The target was a Rieske domain-containing protein from Bacteroidota.

Target sequence: MLIKIANSPEEINFNGEGIALVTLAGKQICIIRNGDNYYACSATCPHASGDLAKGYIDVLGNIVCPVHQYKFNLKNGRHTGGEPYFLKTYQVQNQKDGIFLII

Starting binder sequence: QSLYNAVKEIQEKNGKGRIRLRRKVSEYSVEGLFIILRAFKRIHQRYRKLDLRLIEETIREVKRRLKNESSPEVRRKLERLLEEFEELKRIAEQ

Computed backbone of the complex, before any changes:
């Protein structure tokens, strides 16, 4: 399902870490701006349900949960340390007529 | 307003991918150090450049603050700063 979330990136309320929390189709989703790239993931950490919207993006581009500092690759959702935790990710499309999320 | 002033003092130099600090690292607040970290990340993403001397200076300062910091909240911030700058150092040494 394709959902328009903004007319332009400037409409998204990213915090100082480059994370914005949105609710779409009953899901809480983090939208992430890292450099010229956009990512999206579930706002709930799969390890202990920490709030990823209160986390940060590390220098390697992983999202870091604030509770136990678990790190997840935003491209594939895998825990970077190899533990069997998987973060749900969503594709973000930055088009000239808007920013879209594929759920 | 030290966070705002720290932002004004951290400048990219004419698209060459350098960070210029107007003060010593030791003179920045914890929040100022986060602004410096974000500038390093932006410069690395855009220019693939990292100033190893400044990274090492910042690591030394964060370690110095950790020796005497008792507030759990401030310690968590300093530990995050240390981890991220250590990773930048590893990248810069490759």
């Amino acid at each position: 399902m394709l959902i328009k979330i903004a007319n332009s990136p400037e409409e998204i309320n990213f915090n100082g870490e480059g994370i914005a929390l949105v609710t779409l189709a009953g899901k809480q989703i983090c939208i992430i701006r890292n450099g010229d790239n956009y990512y999206a993931c579930s706002a709930t950490c799969p390890h202990a349900s920490g709030d990823l919207a209160k986390g940060y993006i590390d220098v390697l581009g992983n999202i870091v949960c604030p509770v136990h500092q678990y790190k997840f690759n935003l491209k594939n959702g895998r825990h970077t340390g190899g533990e069997p935790y998987f973060l749900k990710t969503y594709q973000v499309q930055n088009q000239k007529d808007g920013i879209f999320l594929i759920i | 307003q030290s966070l705002y002033n720290a932002v004004k003092e951290i400048q990219e130099k004419n698209g060459k991918g350098r960070i210029r600090l107007r003060r010593k690292v030791s003179e920045y607040s914890v929040e100022g150090l986060f602004i410096i970290l974000r500038a390093f990340k932006r410069i690395h993403q855009r220019y693939r450049k990292l100033d190893l001397r400044l990274i090492e200076e910042t690591i030394r300062e964060v370690k110095r603050r950790l020796k005497n910091e008792s507030s759990p909240e401030v310690r968590r911030k300093l530990e995050r700063l240390l981890e991220e700058f250590e990773e930048l150092k590893r990248i810069a040494e490759q």

All structures and binding outcomes described here are computational predictions, and none was measured.

## Variant 1

The starting binder, the first template, received Asn14→Glu + Gln45→Ser + Ser71→Asp. Gln45, on helix 2, packed against target Asn34 and hydrogen-bonded to it and to the Gly35 backbone; Asn14 (helix 1) and Ser71 (a loop) made no lasting target contact. The variant ranked about level with the template, which was kept. Ser45 only grazed target Gly35, suggesting that the glutamine's hydrogen bonds were dispensable.

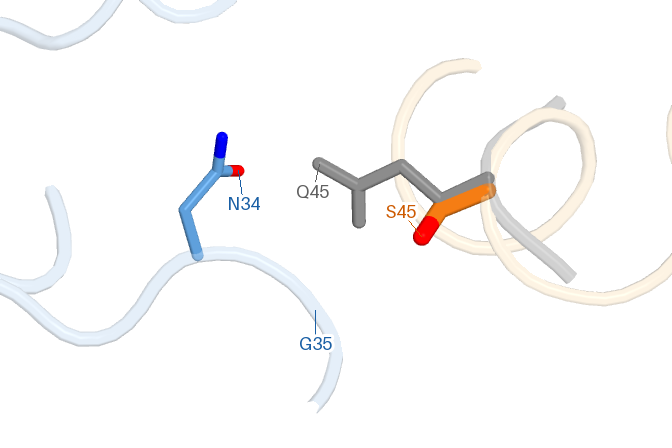
Gln45→Ser near target Asn34 and Gly35, with the old side chain gray, the new one orange and target residues blue. Here and below, any dashes link polar atoms that lie close in one sampled model; only those that persist from model to model count as bonds in the text.

## Variant 2

Glu84→Tyr replaced a helix 4 residue that lay against target Tyr56, Asp58 and Val59 and hydrogen-bonded to the Val59 backbone. The variant scored below the template. It could not be docked reliably, perhaps because a bulky ring could not reproduce the carboxylate's approach to the backbone.

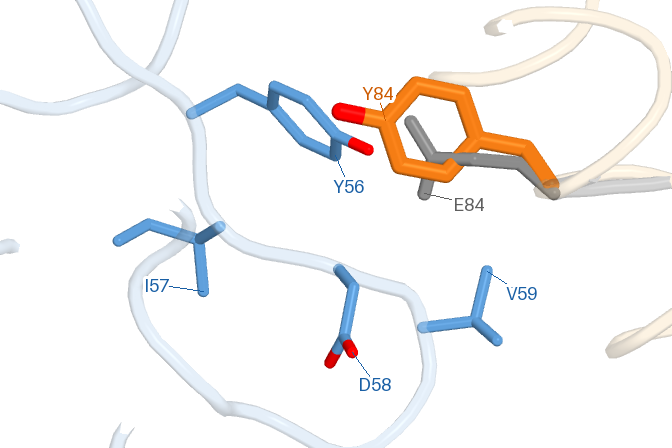
Glu84→Tyr, overlaid on the template's pose, with target Tyr56, Ile57, Asp58 and Val59.

## Variant 3

Glu83→Asp shortened the helix 4 side chain that formed a salt bridge with target Lys71. This variant ranked worse, and its placement was uncertain. Since aspartate keeps the charge, the bridge probably depended on glutamate's reach.

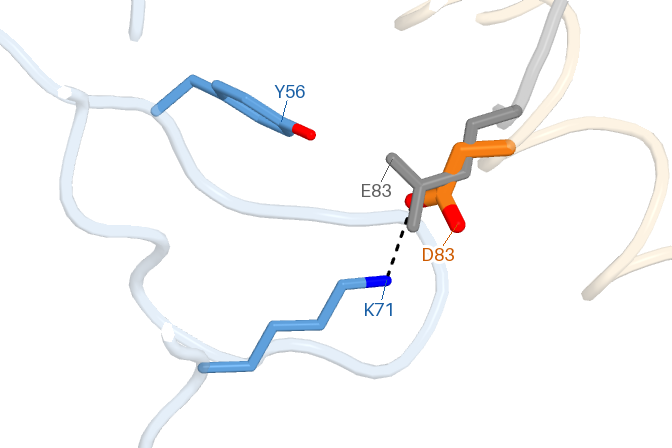
Glu83→Asp with target Tyr56 and Lys71.

## Variant 4

Glu87→Asp made the same substitution one turn along helix 4, where the glutamate rested on target Val59 and Leu60. The variant was predicted to bind far more tightly and became the template. Asp87 kept both contacts but sat near the like charge of target Asp58, while binder Gln45 lost its packing on Asn34 and its bond to Gly35. These contacts do not explain the gain, although a shorter side chain may have fitted more easily.

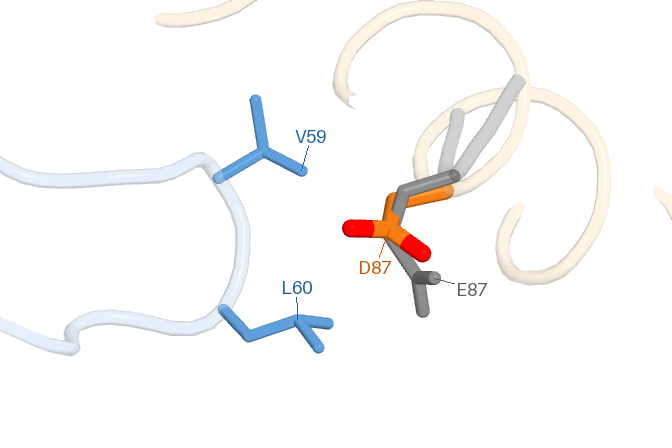
Glu87→Asp with target Val59 and Leu60.

## Variant 5

Leu37→Met + Lys41→Ser + Asp87→Asn altered both contacting helices. On helix 2, Leu37 brushed target Val59 and Lys41 hydrogen-bonded to the Ile57 backbone; Asp87 lay on target Val59 and Leu60. The combination underperformed in silico.

The binder shifted, with Met37 meeting target Tyr56, Ser41 bonding to the Val59 backbone, and Asn87 only skimming Val59 and Lys71. Binder Arg38 and Gln45 gained packing, but Gln45 lost its hydrogen bond to target Asn34, and Arg80 lost its hold on target Glu17 and Tyr56. The new contacts apparently did not repay those losses.

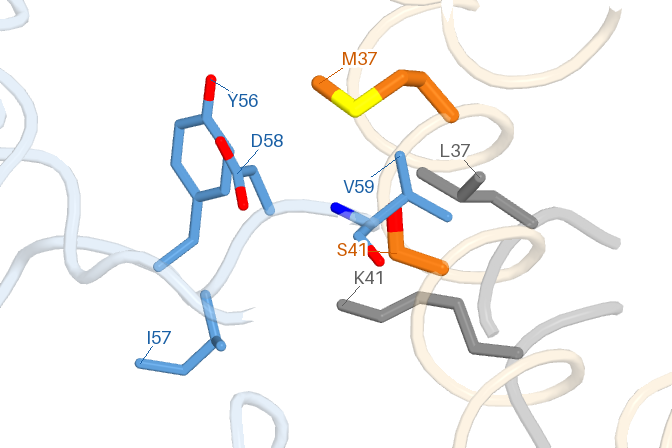
Lys41→Ser + Leu37→Met with target Tyr56, Ile57, Asp58 and Val59.

## Variant 6

Arg80→Met changed the helix 4 residue that formed a salt bridge with target Glu17 and leaned on Tyr56. The mutation was expected to reduce affinity greatly, and no dependable binding mode emerged. Methionine offers length but no charge, so arginine's flat, positive guanidinium group, suited to both an acid and an aromatic ring, was probably what mattered.

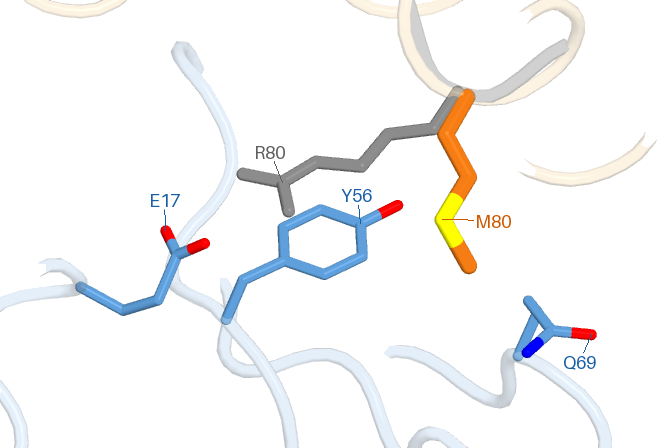
Arg80→Met, overlaid on the template's pose, with target Glu17, Tyr56 and Gln69.

## Variant 7

Gln45→Leu + Ile91→Leu replaced a residue hydrogen-bonded to target Asn34 and a helix 4 residue packed against target Leu60. The pair scored above the template and was carried forward. Leu45 now packed against Asn34, and Leu91 retained the Leu60 contact. Nonpolar packing may have served better than a hydrogen bond that competes with water, or leucine's shape may have suited Leu60; neither mutation was tested alone.

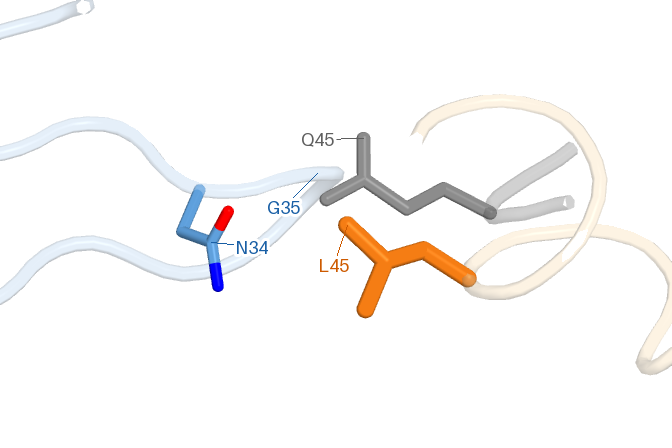
Gln45→Leu with target Asn34 and Gly35.

## Variant 8

Leu45→Lys + Leu88→Met exchanged two leucines, the first against target Asn34 and the second, on helix 4, against target Val59. The variant ranked far worse. Lys45 made only glancing contact with target Asn34, Gly35 and Asn37. Met88 stayed on Val59, joined by binder Leu91, but binder Glu84 moved from target Asp58 and Val59 to Tyr56, losing its backbone hydrogen bond. That loss and the looser packing at position 45 were plausible causes.

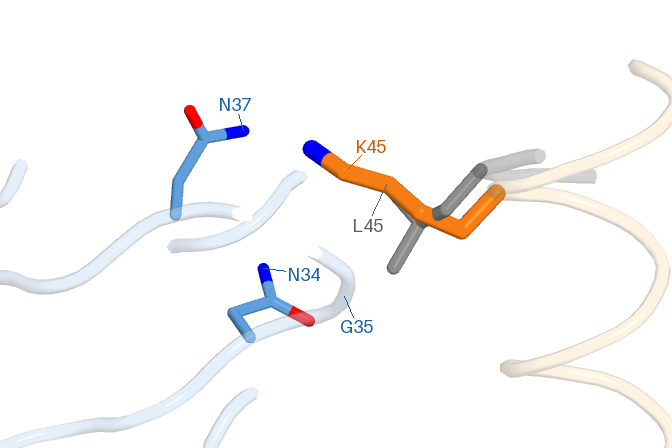
Leu45→Lys with target Asn34, Gly35 and Asn37.

## Variant 9

In Arg38→Gln + Asp87→Trp, the helix 2 arginine had lightly touched target Gly16, while the aspartate had lain on target Leu60 near Asp58. The result scored far below the template and had no well-defined position on the target. Crowding by tryptophan would fit the earlier preference for a shorter residue at 87, although Gln38 may have contributed.

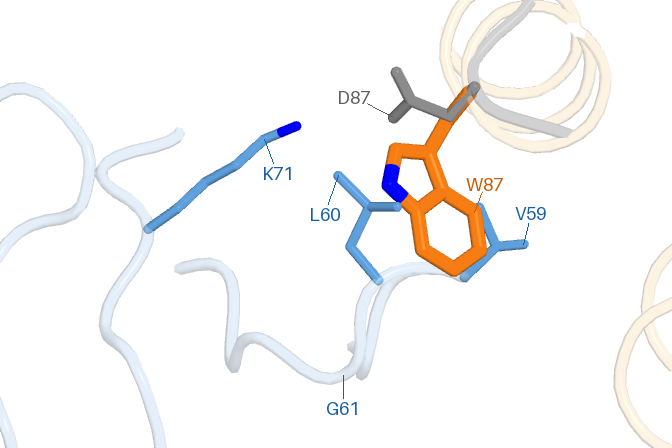
Asp87→Trp, overlaid on the template's pose, with target Val59, Leu60, Gly61 and Lys71.

## Variant 10

Leu45→Ala + Arg80→Asp + Leu88→Ser changed the partners of target Asn34, of Glu17 and Tyr56, and of Val59, respectively. Binding was predicted to be much weaker, with no reliable arrangement of the complex. Trimming both leucines presumably cost nonpolar packing, and an acid at 80 would be expected to repel Glu17.

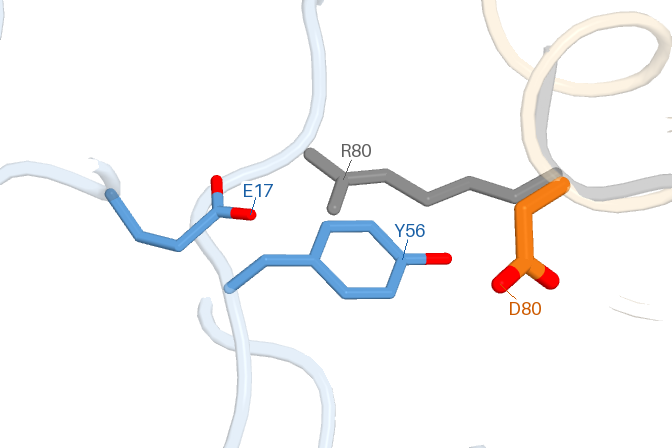
Arg80→Asp, overlaid on the template's pose, with target Glu17 and Tyr56.

## Variant 11

Gln11→Asn + Arg38→Tyr + Tyr47→Gln involved one residue at the interface, Arg38, which grazed target Gly16. Gln11 (helix 1) and Tyr47 (a loop) had no persistent target contact. The variant outperformed the template in silico and replaced it.

Tyr38 hydrogen-bonded to target Glu17 and packed against it, while binder Glu84 came near the like charge of target Asp58. Asn11 and Gln47 still had no steady partner on the target. Tyrosine, offering both a hydroxyl donor and a broad ring, was therefore the likeliest source of the gain, though it was not isolated.

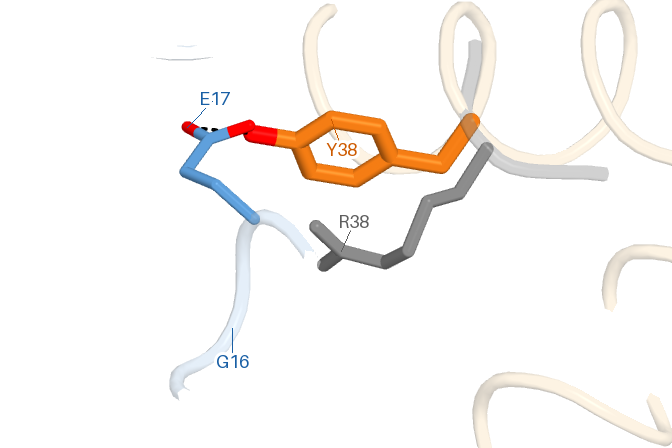
Arg38→Tyr with target Gly16 and Glu17.

## Variant 12

Leu37→Ala + His44→Asn reduced two helix 2 side chains that only brushed target Val59. The variant ranked far below the template and could not be placed with confidence. Such light contacts do not account for so large an effect; these residues may have supported their neighbours or the binder's fold.

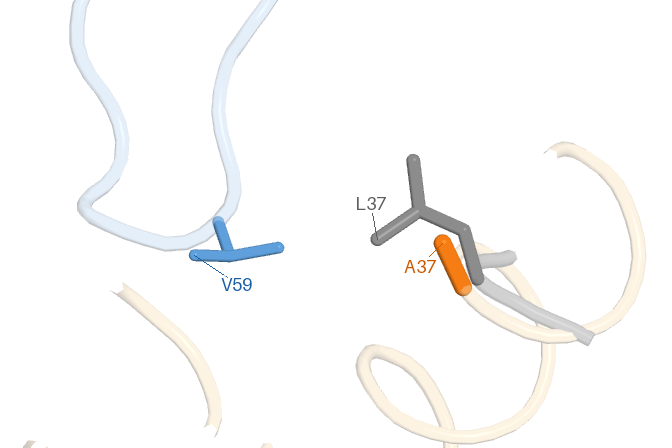
Leu37→Ala, overlaid on the template's pose, with target Val59.

## Variant 13

Tyr38→Phe + His44→Tyr + Arg80→Lys altered both partners of target Glu17, along with the histidine at the edge of target Val59. A large reduction in affinity was predicted, and the binding geometry was unresolved. Phenylalanine lacks the hydroxyl donor, and lysine keeps arginine's charge without its flat head for target Tyr56. A weaker grip around Glu17 was thus a reasonable explanation, though the larger ring at 44 could also have interfered.

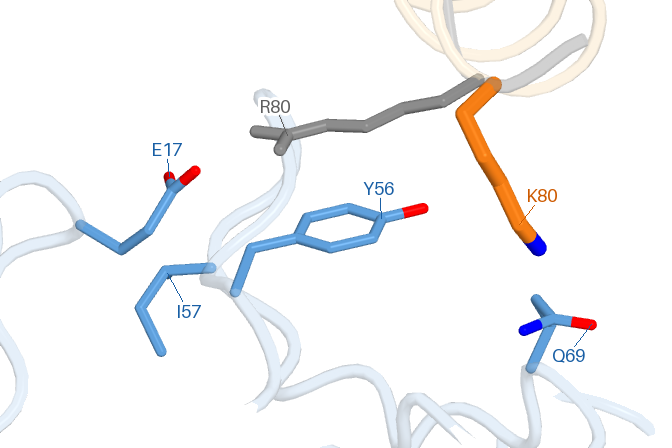
Arg80→Lys, overlaid on the template's pose, with target Glu17, Tyr56, Ile57 and Gln69.

## Variant 14

His44→Phe + Leu88→Met changed two neighbours of target Val59, which the histidine skimmed and the leucine packed against. The variant scored below the template. Both new side chains packed on Val59, and binder Asp87 gained a salt bridge with target Lys71. Binder Lys41, however, traded its hydrogen bond to target Asn34 for packing on Asp58, and binder Glu84 left Asp58 for Tyr56. This rearrangement may have cost more than the added contacts supplied.

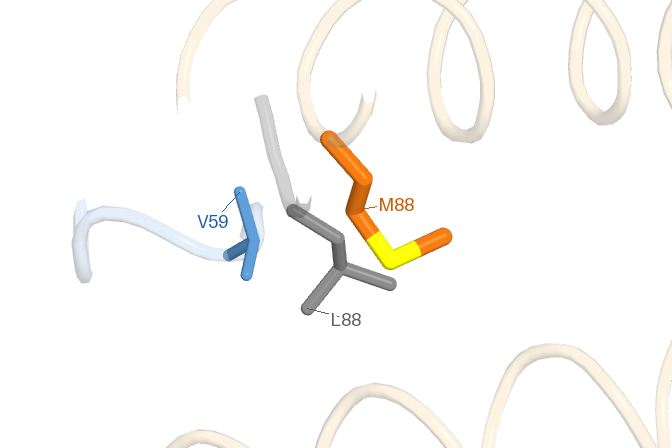
Leu88→Met with target Val59.

## Variant 15

Glu84→Asp + Leu88→Asn replaced two residues packed against target Val59; the glutamate also touched Asp58 and bonded to the Val59 backbone. The pair underperformed by a wide margin in silico, yielding no trustworthy model of the complex. Aspartate was probably too short to reach the backbone, and a polar amide a poor partner for valine.

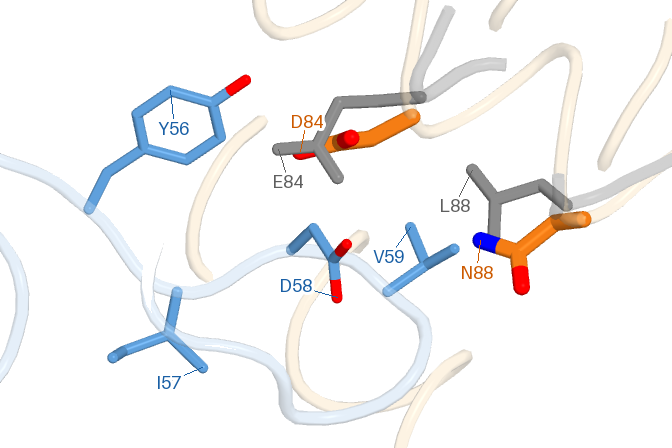
Glu84→Asp + Leu88→Asn with target Tyr56, Ile57, Asp58 and Val59.

## Variant 16

Arg65→Lys + Glu83→Asn + Asp87→Glu combined a helix 3 position lacking steady target contact, the salt-bridge partner of target Lys71, and the residue on target Val59 and Leu60. The variant was predicted to bind far more weakly. Its orientation was uncertain, but the result agreed with the single mutations, which had favored glutamate at 83 and aspartate at 87.

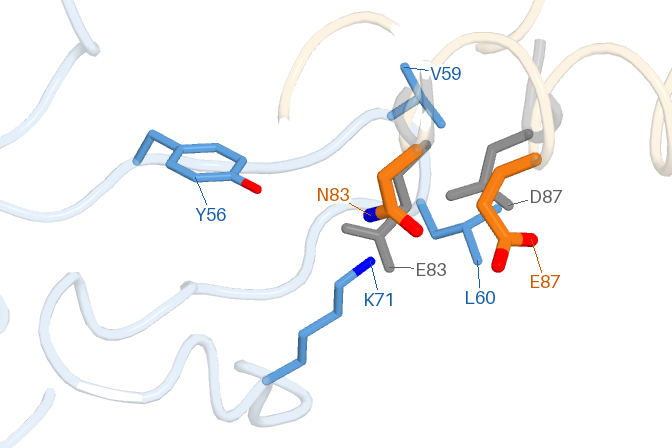
Asp87→Glu + Glu83→Asn with target Tyr56, Val59, Leu60 and Lys71.

## Variant 17

Leu45→Phe + Arg80→Val + Glu83→Asp changed the residue against target Asn34 and those bridging to target Glu17 and Lys71. It ranked far worse, without a convincing docked structure. Disruption of both salt bridges was the likely reason, leaving the effect of Phe45 unknown.

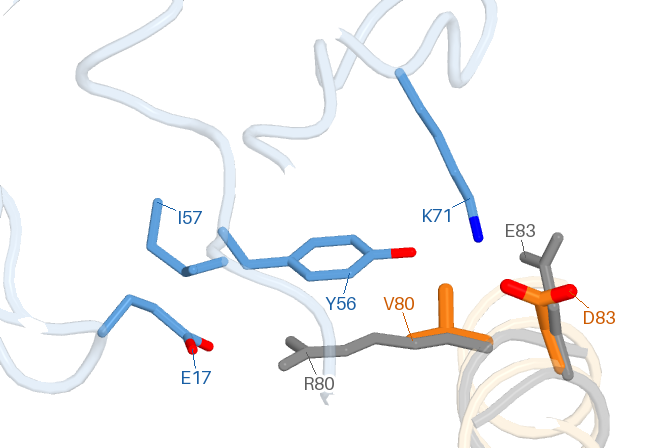
Arg80→Val + Glu83→Asp, overlaid on the template's pose, with target Glu17, Tyr56, Ile57 and Lys71.

## Variant 18

Lys41→Trp + Leu91→Ile replaced a lysine that hydrogen-bonded to target Asn34 and the Ile57 backbone while lying across Val59, and a leucine against target Leu60. These mutations were expected to reduce affinity sharply, and no settled binding mode was found. A rigid indole probably could not mimic lysine's slender chain and terminal amine, although the return to isoleucine may have added to the loss.

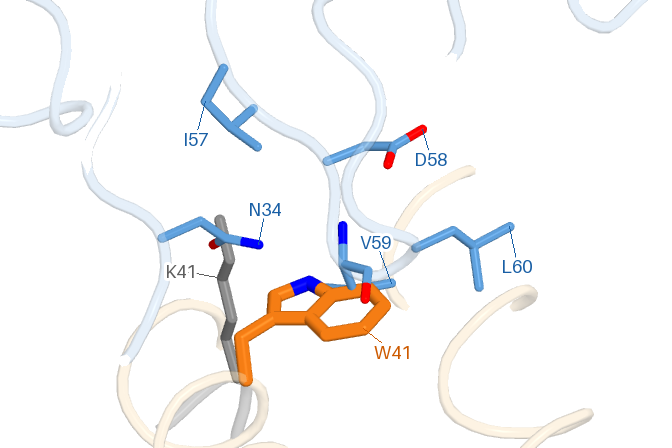
Lys41→Trp, overlaid on the template's pose, with target Asn34, Ile57, Asp58, Val59 and Leu60.

## The resulting design

Variant 11 was the best overall, ranking far better than the starting binder, with a confidently predicted interface. It carried Gln11→Asn + Arg38→Tyr + Gln45→Leu + Tyr47→Gln + Glu87→Asp + Ile91→Leu.

Final sequence: QSLYNAVKEINEKNGKGRIRLRRKVSEYSVEGLFIILYAFKRIHLRQRKLDLRLIEETIREVKRRLKNESSPEVRRKLERLLEEFEDLKRLAEQ

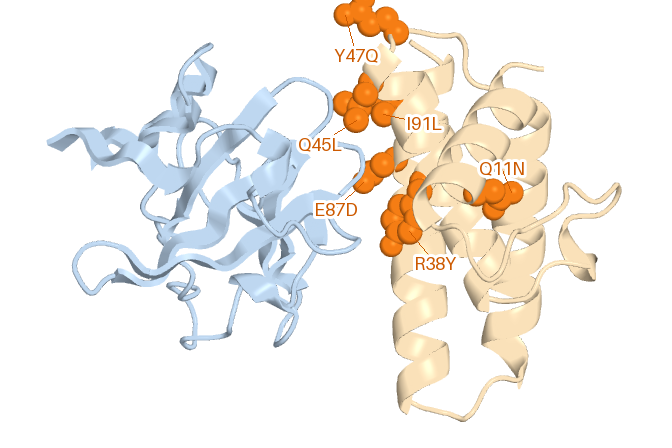
The final complex, with the target pale blue, the binder pale orange and side chains that differ from the start as orange spheres.

## What the target favored

The predictions favored a binder whose helices 2 and 4 covered target Val59 and Leu60, with polar anchors around them. On the binder, Leu88 and Leu91 supplied nonpolar packing to this patch, and Leu45 rested on target Asn34. The short acid Asp87 gave the clearest single gain, despite lying near target Asp58.

The anchors appeared to need reach as well as suitable chemistry: arginine at 80 for target Glu17 and Tyr56, glutamate at 83 for Lys71, glutamate at 84 for the Val59 backbone, and lysine at 41 for Asn34 and the Ile57 backbone. Tyrosine at 38 probably reinforced the hold on Glu17.

Single mutations argued against removing the charge at binder position 80, shortening 83 or placing a ring at 84. With less certainty, combined mutations disfavored tryptophan at 41 or 87, lysine at 45, methionine or polar residues at 88, and smaller side chains at 37 and 44. Extra contacts brought no predicted benefit when the existing anchors were displaced.